Q: How can a small helical binder grip a surface where nonpolar side chains lie among charged groups and exposed loop backbone? The target is the bacterial small redox-active disulfide protein 2, and the binder has 69 residues.

Target sequence: MKTIKVLGPGCPKCKTMFHNVEEAVKQLGIDAEITKVEDIEEMMKYNVLTTPVLVIDEQIKIKGRIAQIDEIKDLLK

Starting binder: ENYYQRLYRRYARRFARVKRKVIRLFGLSPRQADELLEEFFEHFVEDAERNGRSPEDAVRPMRRYFRHL

Predicted starting complex, target first:
């Protein structure tokens, strides 16, 4: 099972990233736990200064931009 | 310099206390703190403008977001 976190304060860019993650997981048909991390104290545990951030299995994959569905699918393979 | 960078610079004094808090609590340099606050201000301005409000209307919600630190 993959663990996927989207870090950010919940503004439009972060919502788009989260949607793209949901679609990528759906299209791949994989078993994944997807969570939003919107609290600043929790986000700073990853030492990131930009959002949105995509974290897969506790590894930062994307920082400071929206990842597209195809890109996320490649990262999940 | 994009739109949100100009806006942050215009309102940066409104965030002086928040900046000191994030420097202290997260061990950030002044530059890192400005990067963090500029990034978050962009998100709050996007939300304000989506709801038909001005960039200034993003100041208080953003300060509130950081207040409990």
């Amino acid at each position: 099972m993959k663990t996927i976190k989207v870090l950010g304060p919940g503004c439009p860019k972060c919502k788009t990233m989260f949607h793209n993650v949901e679609e990528a997981v759906k299209q791949l048909g994989i078993d994944a736990e997807i969570t939003k991390v919107e609290d600043i104290e929790e986000m700073m545990k990853y030492n990131v200064l930009t959002t949105p951030v995509l974290v897969i299995d506790e590894q930062i994959k994307i920082k400071g931009r929206i990842a597209q569905i195809d890109e996320i699918k490649d990262l999940l393979k | 310099e994009n739109y949100y960078q100009r806006l942050y610079r215009r309102y940066a004094r409104r965030f002086a206390r928040v900046k000191r808090k994030v420097i202290r609590l997260f061990g950030l340099s002044p530059r890192q703190a400005d990067e963090l606050l500029e990034e978050f201000f962009e998100h709050f301005v996007e939300d304000a403008e989506r709801n038909g409000r001005s960039p200034e209307d993003a100041v208080r919600p953003m300060r509130r977001y950081f207040r409990h630190l």

A: It has to cover nonpolar surface without stranding polar groups. Every structure and effect here is computed rather than measured, with outcomes resting on how a prediction rates the interface. Each step mutates the parent sequence, meaning the best binder so far.

Q: Is His43→Asp, in the binder's second helix, an improvement or a regression?

A: A large predicted regression. The histidine lies against target Pro9, Cys11, Lys13 and Thr51, hydrogen bonding to the last. With aspartate, no reliable complex emerges, so its contacts are unknown.

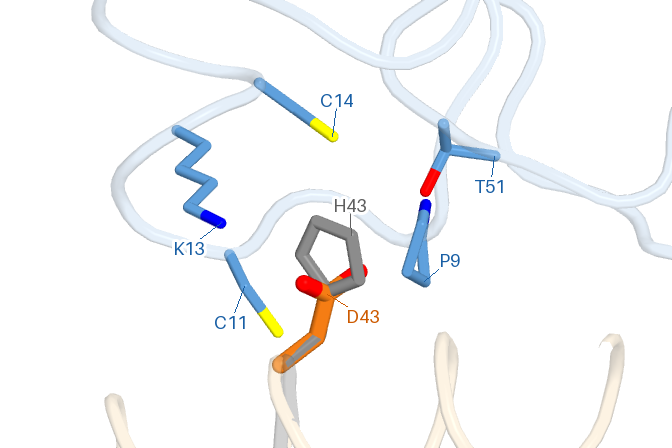
His43→Asp overlaid on the parent's pose, with the old side chain gray, the new one orange, and target Pro9, Cys11, Lys13 and Thr51 blue. Each close-up shows one of several predicted models, with close polar atoms joined by dashes; the discussion ignores those that don't recur across predictions.

Q: How does Tyr65→Phe, in the third helix, stack up against the parent sequence?

A: Behind it, as modelled. Tyrosine touches target Ile40 and hydrogen bonds to the backbone of target Glu38 and Ile40. Phenylalanine lacks the necessary hydroxyl, which may explain why the binder's placement becomes uncertain.

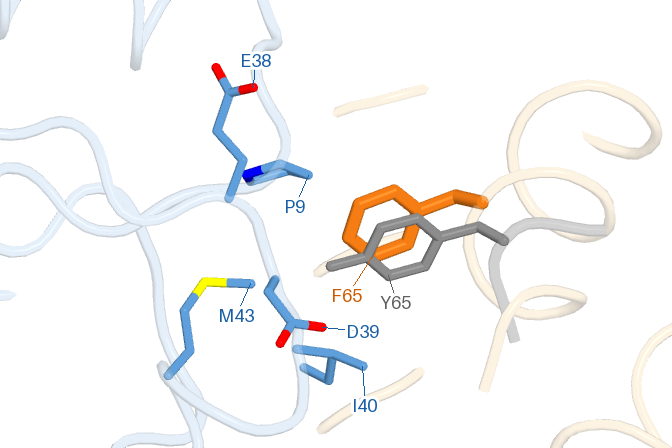
Tyr65→Phe beside target Glu38, Asp39 and Ile40.

Q: Does Leu25→Arg, in the first helix, improve affinity?

A: Yes, predicted affinity improves. Leucine has no consistent partner, whereas arginine forms a salt bridge with target Glu41, the likely source of the gain. Binder His68 also picks up a hydrogen bond to target Asp39. This variant becomes the parent sequence.

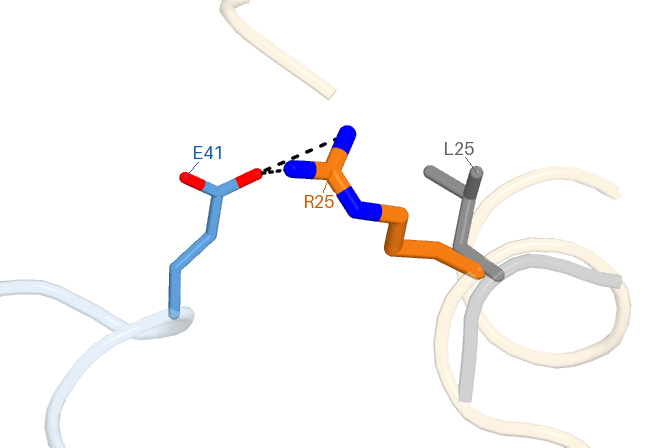
Leu25→Arg beside target Glu41.

Q: Does Phe26→Arg, next door, give the target a stronger partner?

A: No, a far weaker one is predicted. The ring rests on target Ile40, Glu41 and Met44, and the arginine variant has no dependable placement. This largely nonpolar patch probably accommodates charge poorly.

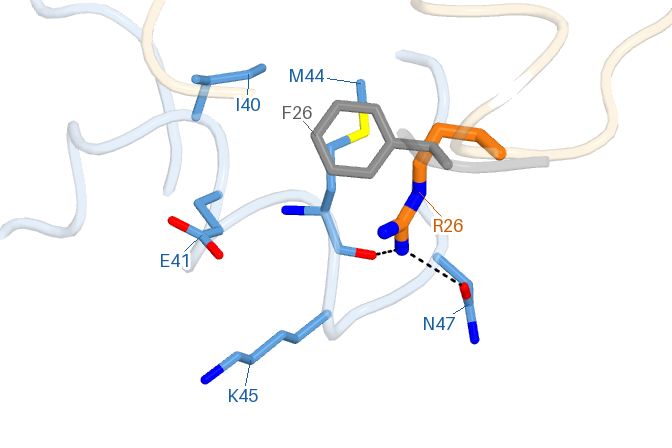
Phe26→Arg beside target Ile40, Glu41 and Met44.

Q: Does Arg50→Ala, in the second helix, help or hurt?

A: It helps in the prediction and is carried forward. Arginine leans on target Pro12, which alanine only grazes, so packing doesn't explain the gain. In the starting complex the arginine lies near target Lys15, suggesting that the mutation relieves repulsion between positive charges.

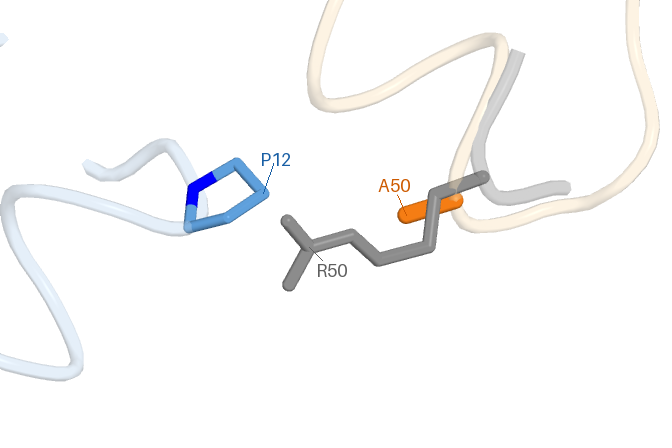
Arg50→Ala beside target Pro12.

Q: Is Asp47→Tyr, one turn earlier, an improvement or a regression?

A: A computed regression. Aspartate brushes target Cys11 and Pro12, while tyrosine settles against Pro12. The contacts leave the loss unexplained.

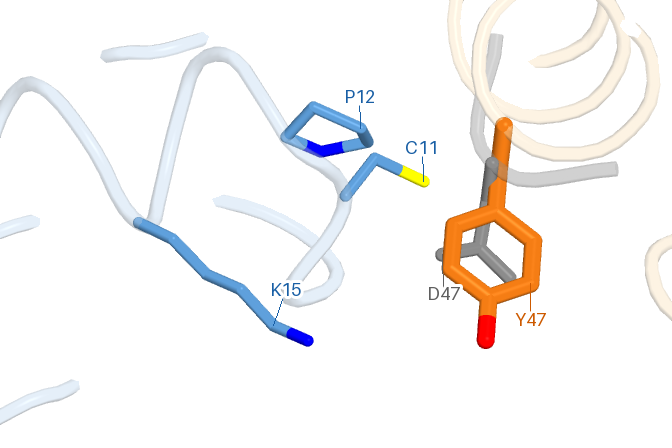
Asp47→Tyr beside target Cys11, Pro12 and Lys15.

Q: How does Leu69→Ala, at the binder's tail, compare with the parent sequence?

A: It is predicted to fall behind. Leucine covers target Ile40 and Glu41, which alanine scarcely reaches, and binder His68 loses its bond to target Asp39. The larger side chain may anchor the tail.

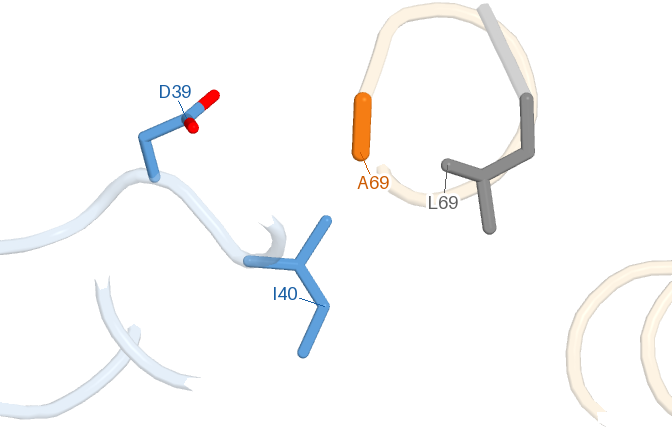
Leu69→Ala near target Asp39 and Ile40, with the parent overlaid on the variant's pose.

Q: Does Glu46→Gln, in the second helix, improve affinity?

A: No, modelled affinity drops. Glutamate contacts target Pro12 and forms a salt bridge with target Lys13, while glutamine only skims that lysine. The two are similar in size, so the charge probably matters.

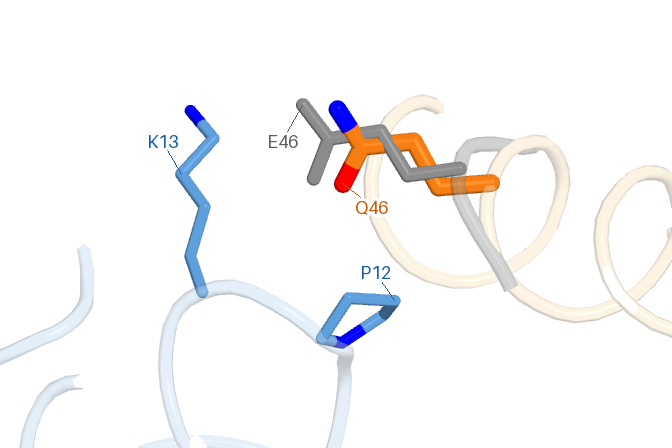
Glu46→Gln beside target Pro12 and Lys13.

Q: Does Phe40→Leu, in the same helix, make a stronger partner?

A: No, a roughly equivalent one is predicted, and phenylalanine stays. Its ring meets target Pro9, Ile40, Met43 and Thr51. Leucine keeps only Pro9, and binder His68 loses its hydrogen bond. The contacts don't show why this is tolerated.

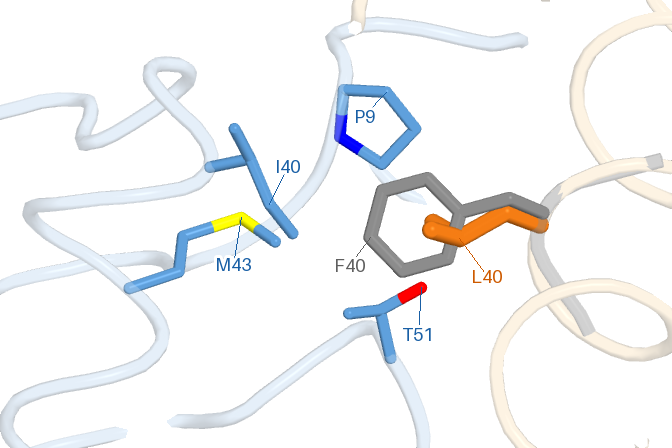
Phe40→Leu beside target Pro9, Ile40, Met43 and Thr51.

Q: Does His43→Asp help or hurt now that the parent sequence carries Arg25 and Ala50?

A: Neither, by prediction, so histidine stays. Aspartate keeps target Pro9, Cys11 and a hydrogen bond to Thr51, though not the one to its backbone. It and binder Glu39 form salt bridges with target Lys13, while binder Glu46 loses its bridge and His68 its hydrogen bond. The contrast with the first step suggests that a mutation's cost depends on the rest of the binder.

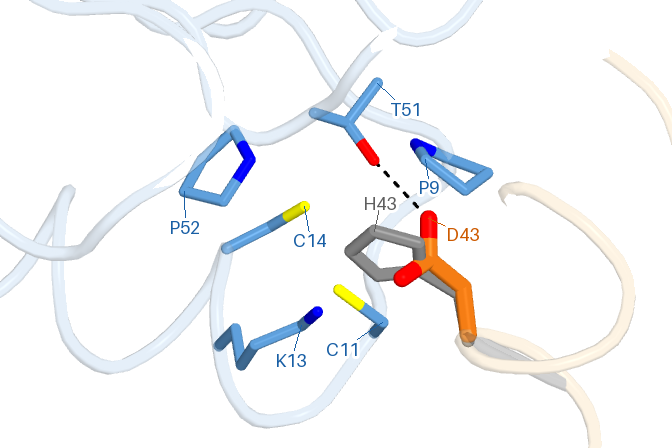
His43→Asp beside target Pro9, Cys11, Lys13 and Thr51.

Q: Is His43→Phe an improvement or a regression?

A: A predicted regression. Phenylalanine lies along target Pro9 through Pro12 but gives up histidine's hydrogen bonds to target Thr51. Binder Glu42 and Glu46 both lose their salt bridges to target Lys13, so the larger, nonpolar ring seems to disturb the polar network.

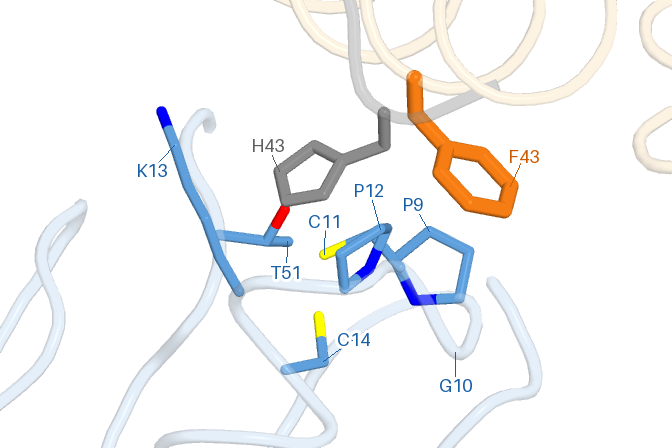
His43→Phe beside target Pro9, Gly10, Cys11, Pro12 and Lys13.

Q: How does Phe26→Asp stack up?

A: Far behind the parent sequence in the prediction, with no trustworthy bound arrangement. It removes the ring from target Ile40 and Met44 and would presumably put negative charge beside target Glu41.

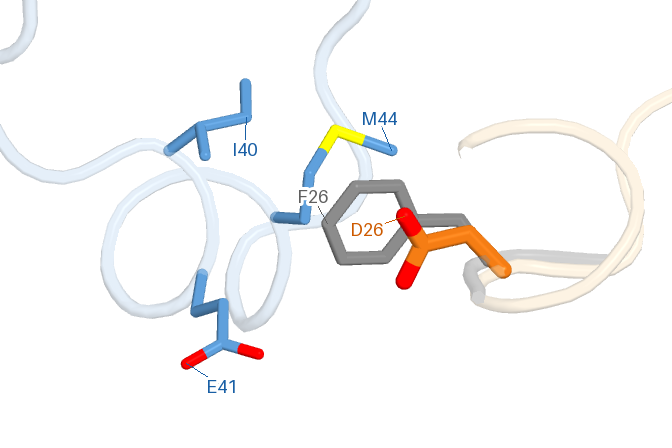
Phe26→Asp overlaid on the parent's pose, near target Ile40, Glu41 and Met44.

Q: Does Phe26→Leu improve affinity?

A: No, computed affinity drops sharply. Leucine retains target Met44 but loses Ile40 and Glu41. Binder Glu39 and His68 each lose a hydrogen bond, and binder Leu69 comes off target Ile40. Being nonpolar is apparently not enough here.

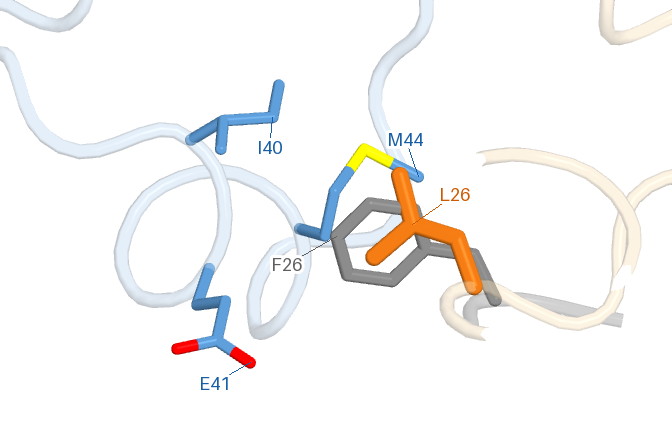
Phe26→Leu beside target Ile40, Glu41 and Met44.

Q: Does Glu39→Asn, in the second helix, give the target a stronger partner?

A: Yes, a stronger one is predicted, and it becomes the parent sequence. Both side chains touch target Thr50 and hydrogen bond to the backbone and side chain of target Thr51. Binder Glu35 gains contact with target Leu49, while binder His68 loses its bond. A shorter, neutral group may suit this loop, though the contacts don't settle the reason.

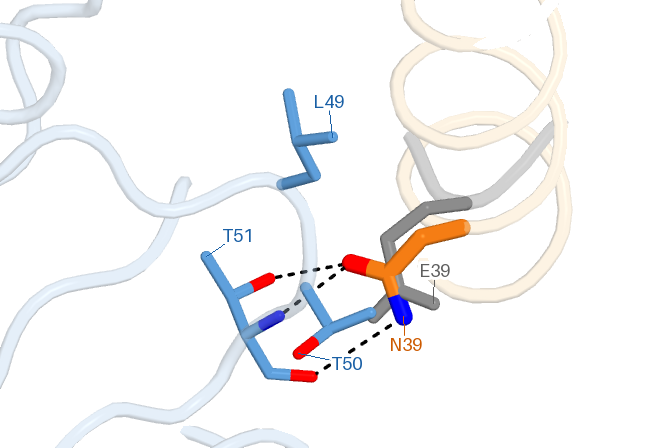
Glu39→Asn beside target Leu49, Thr50 and Thr51.

Q: Does His43→Thr help or hurt?

A: Neither, as modelled, and histidine remains. Threonine holds target Pro9 and Cys11 but not Lys13 or Thr51. Binder Asn39 shifts its hydrogen bonding from target Thr51 to the backbone of Leu49, and binder Asp47 leaves target Cys11. The new bond may partly compensate.

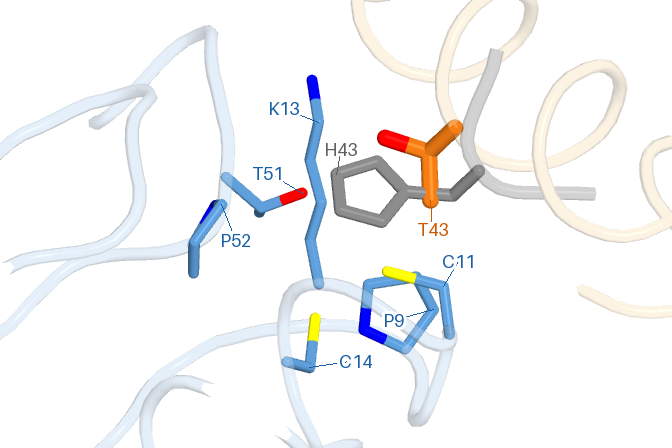
His43→Thr beside target Pro9, Cys11, Lys13 and Thr51.

Q: Is Tyr65→Trp an improvement or a regression?

A: A regression in predicted binding. Tryptophan keeps target Pro9 and Ile40 and adds Met43, but both backbone hydrogen bonds disappear, and binder Phe40 loses target Thr51. Together with the phenylalanine result, this points to the value of tyrosine's hydroxyl.

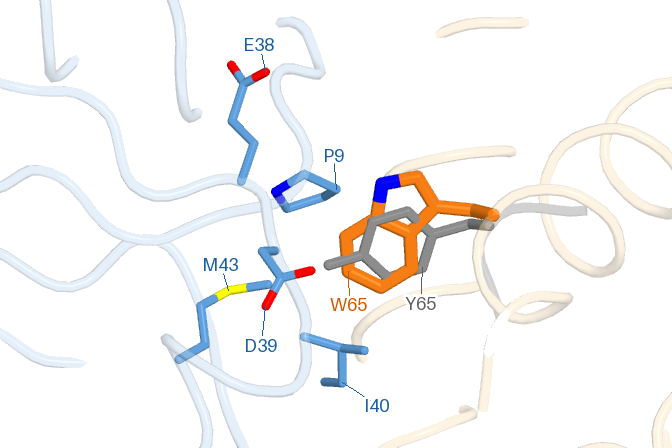
Tyr65→Trp beside target Pro9, Glu38, Ile40 and Met43.

Q: Where does Phe40→Tyr stand against the parent sequence?

A: Behind it, as computed. The ring still meets target Pro9, Ile40 and Met43 but loses Thr51. Leucine loses that contact too without a clear penalty, so the trouble may lie in accommodating the added hydroxyl.

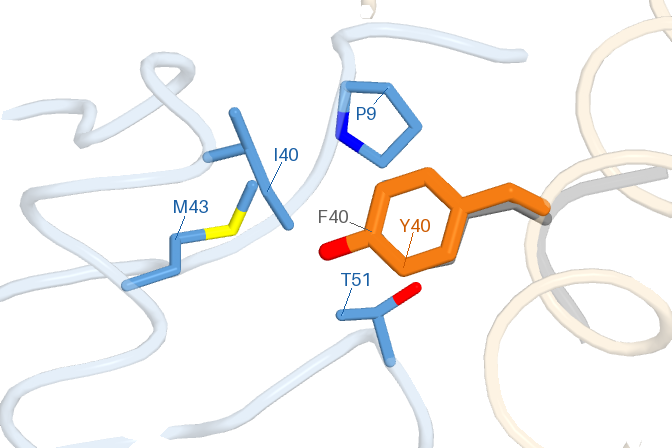
Phe40→Tyr beside target Pro9, Ile40, Met43 and Thr51.

Q: Does Phe26→Val improve affinity?

A: No, predicted affinity drops. Of the ring's three partners, valine reaches only target Met44. Binder Leu36 now touches that methionine too, but binder Arg25 loses its salt bridge to target Glu41. Again, a smaller side chain seems unable to span the patch.

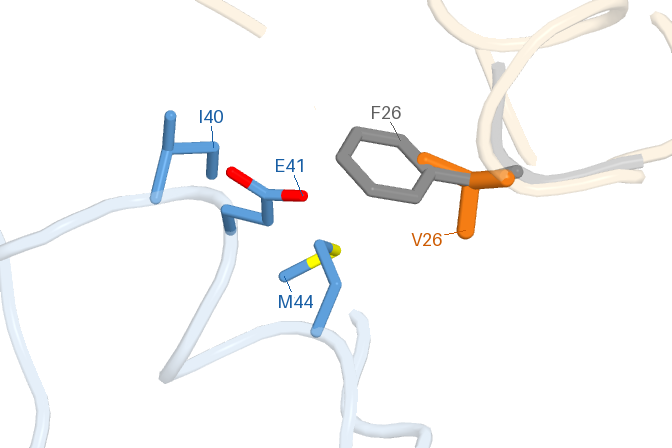
Phe26→Val beside target Ile40, Glu41 and Met44.

Q: Does Phe44→Tyr, in the second helix, make a stronger partner?

A: No, the prediction is about level, so the parent sequence stands. Contact with target Pro9 becomes marginal and binder Asp47 loses target Cys11, suggesting that neither contact is decisive.

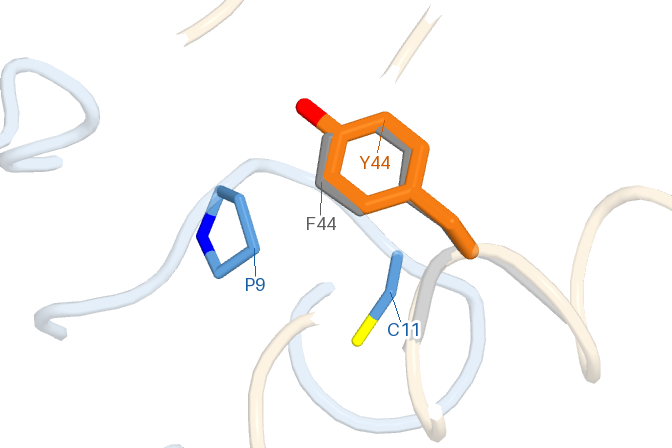
Phe44→Tyr beside target Pro9 and Cys11.

Q: Which design ranks best overall?

A: The one combining Leu25→Arg, Glu39→Asn and Arg50→Ala. It has a confidently modelled interface and ranks far above the start in predicted binding.

Its sequence: ENYYQRLYRRYARRFARVKRKVIRRFGLSPRQADELLENFFEHFVEDAEANGRSPEDAVRPMRRYFRHL

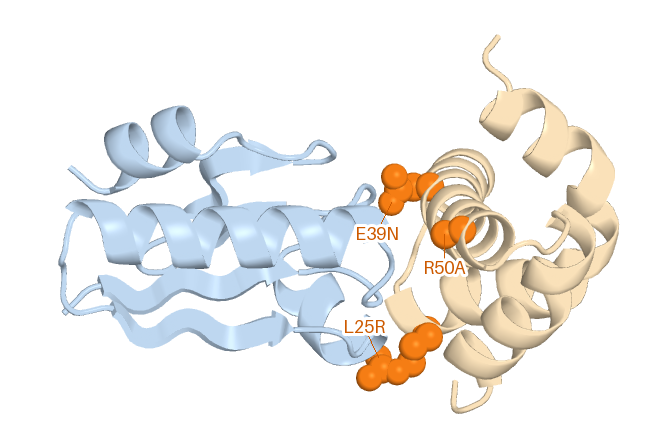
The whole final complex, with the target pale blue, the binder pale orange and the side chains that differ from the start as orange spheres.

Q: What does this target want from a binder?

A: The predictions favor a nonpolar core with well-placed polar groups. Binder Phe26 spans target Ile40, Glu41 and Met44, and binder Tyr65 offers its hydroxyl to the target backbone. Binder Leu69 adds cover over target Ile40, while binder position 40 accepts phenylalanine or leucine.

Around that core, they favor binder Arg25 opposite target Glu41, binder Glu46 opposite target Lys13, and binder Asn39 at target Thr51. Binder position 43 suits histidine, with threonine or aspartate tolerated in particular backgrounds, and alanine is preferred to arginine at 50.

In the binder, they argue against charged or smaller side chains at 26, phenylalanine at 43, tyrosine at 40 or 47, trimming 69, neutralizing 46 and giving up the hydroxyl at 65.